Mutating a minibinder against a cupin domain protein

A proline, the second of a pair in a surface loop, marked the binding site on the target, a cupin domain-containing protein from Alphaproteobacteria. The binder was a 65-residue helical miniprotein. All structures were modelled and all binding effects computed from them, not measured.

Target sequence: MKTLLPLACAATLSTGAAQAADVVSHGSTEAVMASQETFTGAVIYEPLLPANELNGHNTGMVTFPPGARTAWHSHPRGQTLIVTSGHGWIQERDGDRIEIRTGDTVWCPPNVEHWHGATDSSLMSHIALTYFEGDTNVTWGELVSDDEYALTK

Starting binder: MRKRRELDFSDPEFIRDNIEFLRYLLTTSPKAFEEMMERQEEYFTKRGRKDAADFYDRLERELRA

In silico complex, binder last:
Amino acid sequence: MKTLLPLACAATLSTGAAQAADVVSHGSTEAVMASQETFTGAVIYEPLLPANELNGHNTGMVTFPPGARTAWHSHPRGQTLIVTSGHGWIQERDGDRIEIRTGDTVWCPPNVEHWHGATDSSLMSHIALTYFEGDTNVTWGELVSDDEYALTK
Amino acid sequence: MRKRRELDFSDPEFIRDNIEFLRYLLTTSPKAFEEMMERQEEYFTKRGRKDAADFYDRLERELRA
């Protein structure tokens, strides 16, 4: 009995077809202004990949012009930020304000209240991966005042 | 702790980074571009930057040229 083993890569062409990669092209989603109830300044949100059952997070690109920032907020399952442009700040409640910059990856731990945004002199953009607990991925608090933002107290 | 200087609208790094994003936004989402320009001018004006209106007007003219 002679058995020929076919090349494994020939068989793989058909098995992945139903699960092809899902690409969101750069610039393909319409940007929207973030709510002034939860953001200060003209923050731009570009939705990227939505959550699904397998990944458990959504993905968006967020751009902060100088001075713009989130409200105080927390995430029940945390949030990953990947800074793609410029310089920003992040601060946990009662913590130090920390600079973040292009190329940085930031982990915001579950249920820790914080804010982030641009510095007062630079635009900042980041990707956000925001993880769900059930239907919830964020709890919003109050806006960050100019005095809190600038550390002038 | 050393105070940072206020935003300098003539800073070449600030201009470069802002122009690249704003040009992208003007191309991909022109309604969001217009709202961003208006809201950022208001943001700085309310905070005492009297030069914000002239700066954002010049910037928009440059981007649309």

That proline was the target's P66. Each mutant was compared with the parent, the best design so far. Below, mutated residues are the binder's and the residues they touched are the target's.

The first mutant combined S29→T and F44→Y. Loop residue S29 had hydrogen-bonded to the A31 backbone, and F44, in helix 2, had rested on P66. This binder was predicted to bind far less avidly than the parent. No reliable pose emerged, so the contacts offered no explanation.

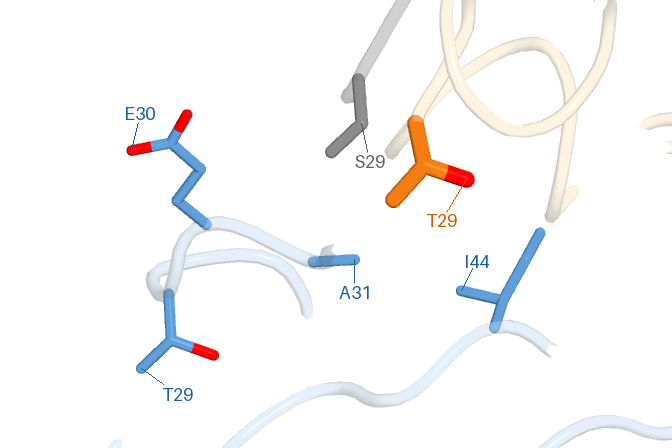
S29→T beside target T29, E30, A31 and I44, with the old side chain gray, the new one orange and target residues blue. These views use one predicted model apiece and draw its polar contacts as dashes; the description keeps to bonds found in a majority of the models.

S29→F and F44→V replaced the same partners of A31 and P66. The substitutions greatly reduced predicted affinity. F29 reached G27, A31 and E46 but made no hydrogen bond, V44 lost hold of the target, and binder L7 and F14 also left P66. Uncovering the proline may have been costly.

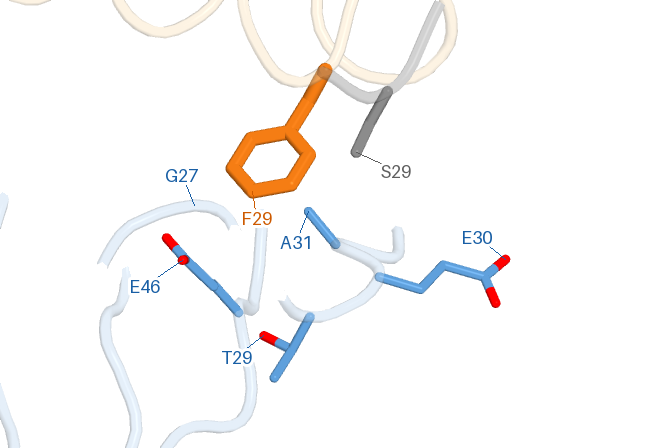
S29→F with target G27, A31 and E46.

Next came D8→T, at a loop position without steady contact, and T28→K, where helix 1 had touched G27. Given these, the binder was expected to bind better. K28 hydrogen-bonded to the backbones of G27 and T29 and lay against E30 and A31, while T8 grazed S121 and binder F9 settled on P66 and S121. Lysine's reach toward backbone carbonyls plausibly helped, though neither mutation was tested alone. This became the parent.

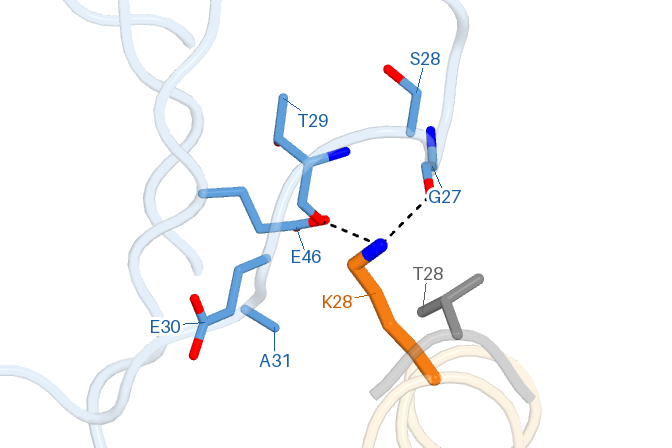
T28→K with target G27, T29, E30 and A31.

Y24→H and Y43→F altered two tyrosines. Y24 had contacted G27 and hydrogen-bonded to E46, while Y43 had hydrogen-bonded to R69 and the G67 backbone. The modelled interface became weaker. H24 kept the bond to E46 but lost the packing, and F43, lacking a hydroxyl, lost its hydrogen bonds. Either loss could account for the decline.

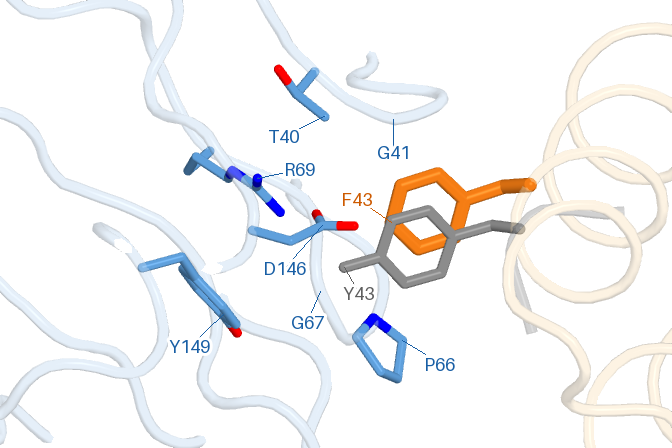
Y43→F with target G41, G67 and R69.

A32→I and E35→F were both in helix 2, where A32 had only brushed M33 and I44, and E35 had leaned on M33. Predicted binding was lower. I32 met A31, V32 and M33, and F35 stayed on M33, so the local contacts did not explain the result.

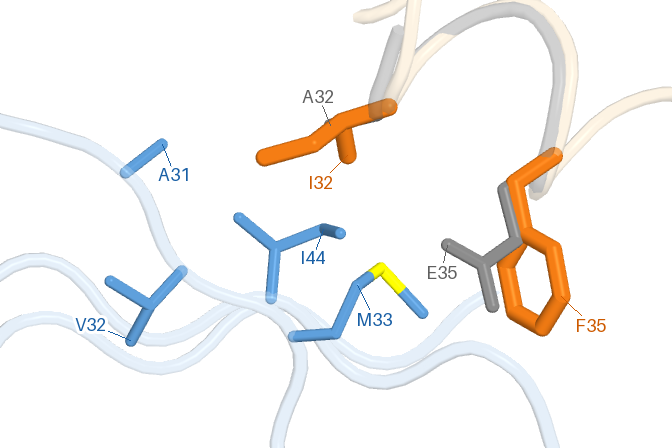
A32→I and E35→F with target A31, V32 and M33.

M36→P and R39→N followed. M36 had covered A42, I44 and P65, and R39 had lain along Q36 and A42. For predicted binding, the pair was severely detrimental. The model found no dependable pose, possibly because proline disrupted helix 2.

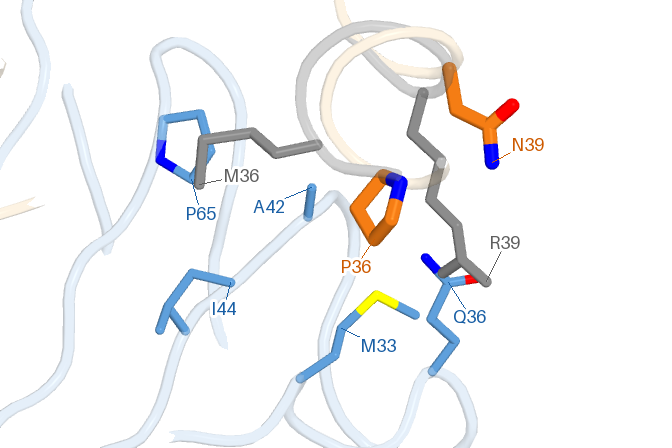
M36→P and R39→N with target Q36, A42, I44 and P65.

R39→I and F44→W changed side chains resting on Q36 and A42, and on P66, respectively. This binder was expected to bind about as avidly as the parent. I39 retained those partners and added M33 and G41, while W44 stayed on P66. Position 39 apparently did not require a charge. The parent was kept.

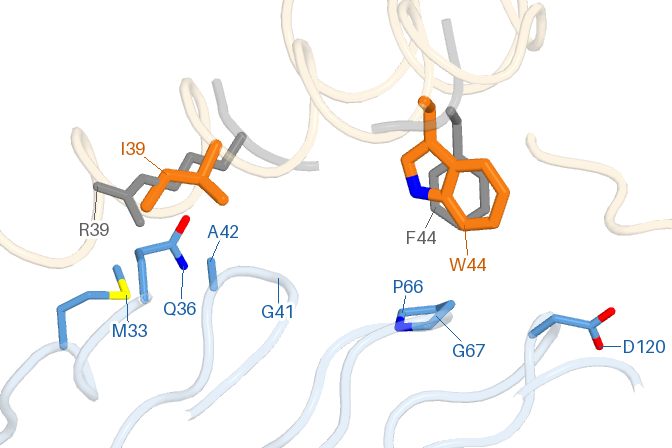
R39→I and F44→W with target M33, Q36, A42 and P66.

F9→H and F14→Y replaced a loop ring on P66 and S121 and a helix 1 ring on H87 and S122. The substitutions reduced predicted affinity. Y14 reached P66 and hydrogen-bonded to the S121 backbone, but H9 only skimmed S121. The more polar histidine may have been a poor cover for the proline.

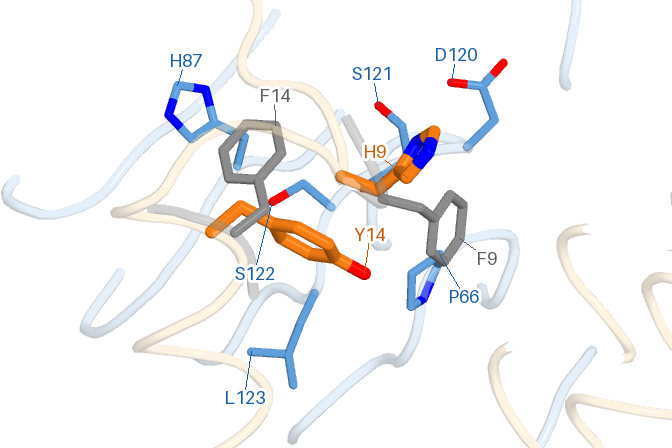
F9→H and F14→Y with target P66, H87, S121 and S122.

F14→E was paired with Q40→R. F14 had touched H87 and S122, and Q40 had touched P65 and hydrogen-bonded to the P66 backbone. With these, the binder was expected to bind much as before, and the parent stayed. E14 bonded to the L123 backbone, R40 merely grazed A42, and binder K28 gained a salt bridge to E46. Gains and losses may have cancelled.

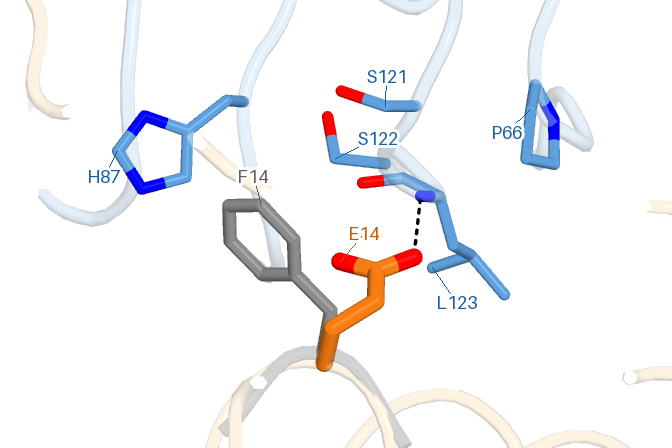
F14→E with target H87, S122 and L123.

N18→G and Y43→R removed a helix 1 contact with L123 and the tyrosine bonded to G67 and R69. The predicted interface became far weaker. No trustworthy pose was obtained. Glycine could have destabilized the helix, and arginine could have been repelled by the target's R69.

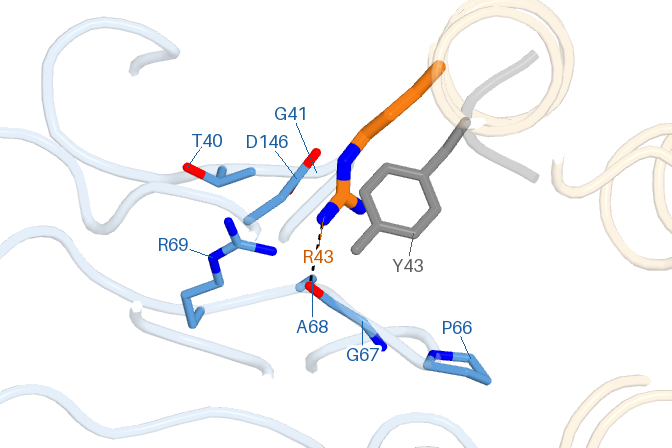
Y43→R with target G67, R69 and D146.

A32→L and A53→V enlarged two alanines, the first just reaching M33 and I44, the second in helix 3 without steady contact. Predicted binding was higher. L32 nestled against A31, V32 and M33, while V53 stayed off the target. Filling this nonpolar patch probably helped, but isoleucine had made the same contacts in a weaker mutant, so leucine's shape or the accompanying mutations presumably mattered too. This became the parent.

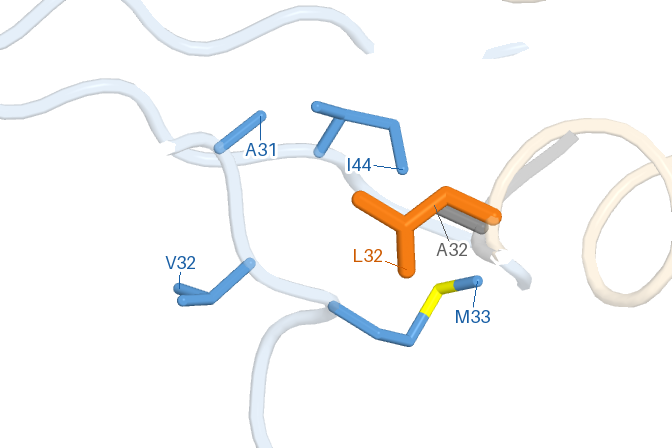
A32→L with target A31, V32 and M33.

F21→P and E35→N changed the helix 1 ring spanning I44, T63 and L123, and the glutamate on M33. For predicted binding, this was detrimental. P21 held only L123, and N35 scarcely reached M33. Lost packing and a proline within the helix were both plausible causes.

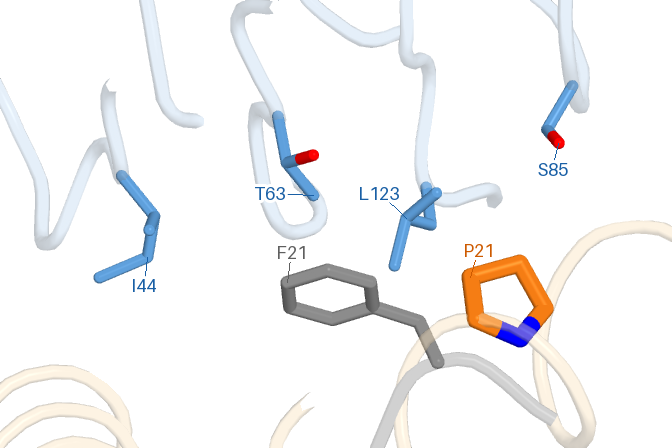
F21→P with target I44, T63 and L123.

L25→F, in helix 1 over I44, was combined with Q40→R, at the contact with P65 and P66. This binder was predicted to bind far less avidly. F25 spread onto E46 and T63, binder F21 left I44, binder M36 left P65, and R40 lost the backbone bond. Since Q40→R had appeared in a neutral mutant, crowding by F25 was the likelier cause.

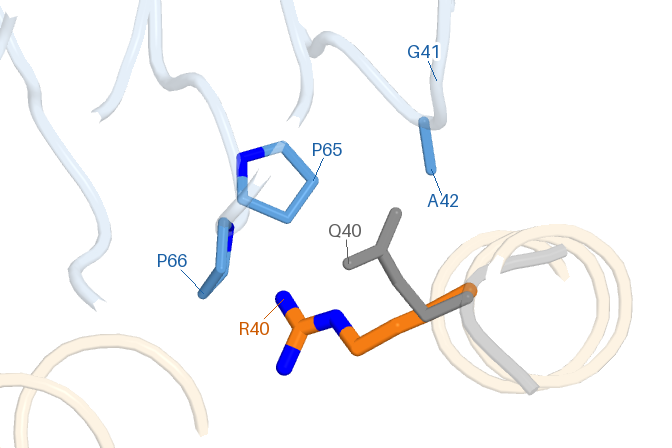
Q40→R with target A42, P65 and P66.

E35→R and R47→A changed the contact with M33 and a helix 2 salt bridge to D146. The substitutions lowered predicted affinity. R35 remained on M33, but A47 had no steady partner, and binder Y43 lost its bond to the G67 backbone. The missing salt bridge probably contributed.

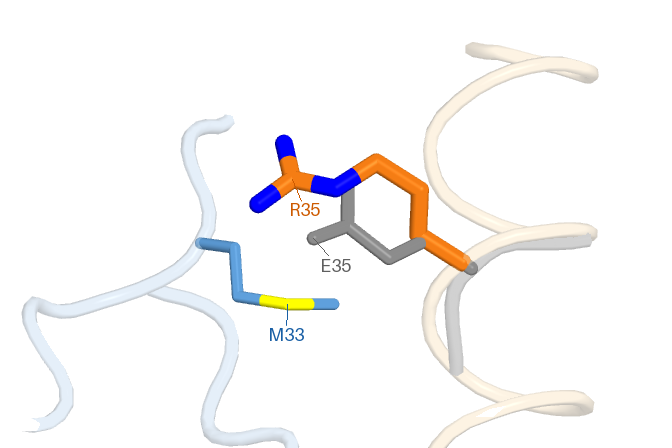
E35→R with target M33.

F21→Q and Y56→V replaced the ring on I44, T63 and L123 and a helix 3 tyrosine that skimmed P65 and P66. Given these, the binder was expected to bind much worse. Q21 hydrogen-bonded to T63 and touched L123 and S125 but not I44, while V56 lost contact. A polar group seemed a poor exchange for the ring, though shrinking Y56 may also have loosened the binder's fold.

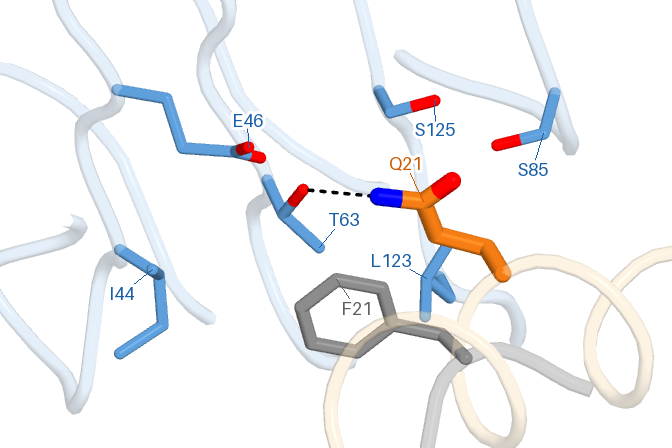
F21→Q with target I44, T63, L123 and S125.

N18→Y and F21→L came next. N18 had lightly touched P66 and S121 through L123, near F21 on I44, T63 and L123. The modelled interface became weaker. Y18 leaned on P66 and L123, but L21 retained only T63, suggesting that leucine could not span the patch.

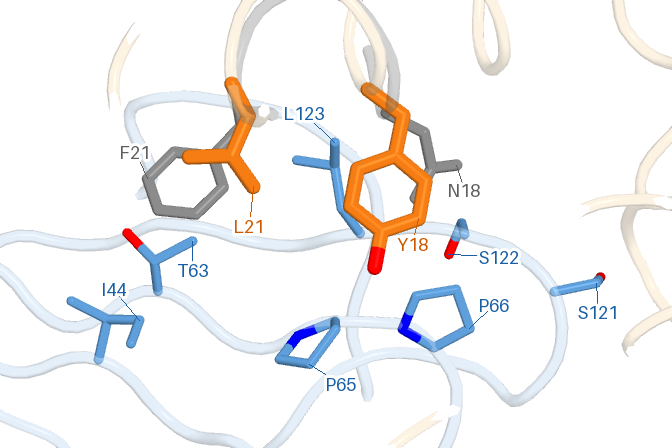
N18→Y and F21→L with target P66, I44, T63 and L123.

F21→Y altered that same ring, alongside R61→K in helix 3, which had no steady contact. Predicted binding held about level. Y21 preserved the contacts with I44, T63 and L123, consistent with a preference for an aromatic, and K61 remained off the target. The parent was retained.

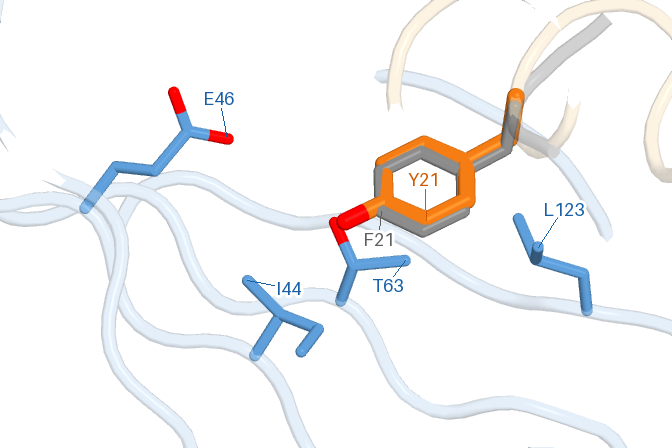
F21→Y with target I44, T63 and L123.

R4→E changed a loop residue with no steady contact in this parent, and F14→V a ring on H87, S121 and S122. For predicted binding, the pair was beneficial. E4 lay on W89 and formed a salt bridge with R97, V14 kept S122, and binder R2 paired with D104 despite nearing R101. The charge reversal probably helped seat the N-terminus, although V14 may have shared the credit. This mutant replaced the parent.

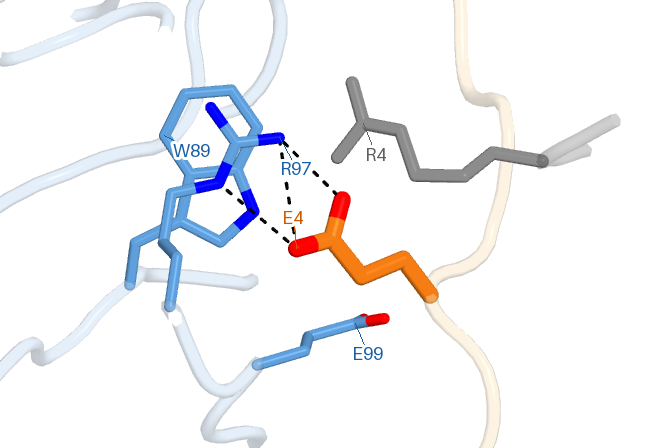
R4→E with target W89, R97 and E99, the old binder laid onto the new pose.

That design was the best overall, with a confidently modelled interface and far better predicted binding than the start. It carried R4→E, D8→T, F14→V, T28→K, A32→L and A53→V.

Final binder: MRKERELTFSDPEVIRDNIEFLRYLLTKSPKLFEEMMERQEEYFTKRGRKDAVDFYDRLERELRA

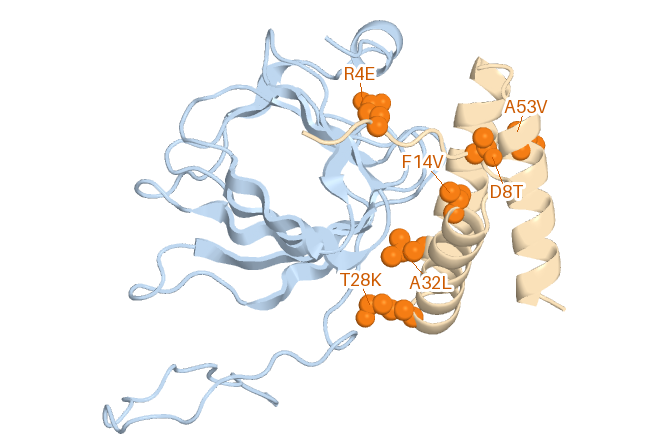
The final complex, with the target pale blue, the binder pale orange and side chains differing from the start as orange spheres.

Although mutations were always tested in pairs, the predictions favored a nonpolar core. It had an aromatic at binder position 21 across the target's I44, T63 and L123, leucine at 25 on I44, leucine at 32 on A31 through M33, methionine at 36 on A42, I44 and P65, and aromatics at 9 and 44 on P66.

Around it, they favored polar partners: binder tyrosines at 24 and 43 for the target's E46 and R69, lysine at 28 for the G27 and T29 backbone, arginine at 47 for D146, and glutamate at 4 for R97. Binder positions 14 and 39 appeared more tolerant. The predictions argued against proline or glycine in the contacting helices, a nonaromatic residue at 21, extra bulk at 25, arginine at 43, and changing 29 and 44 together.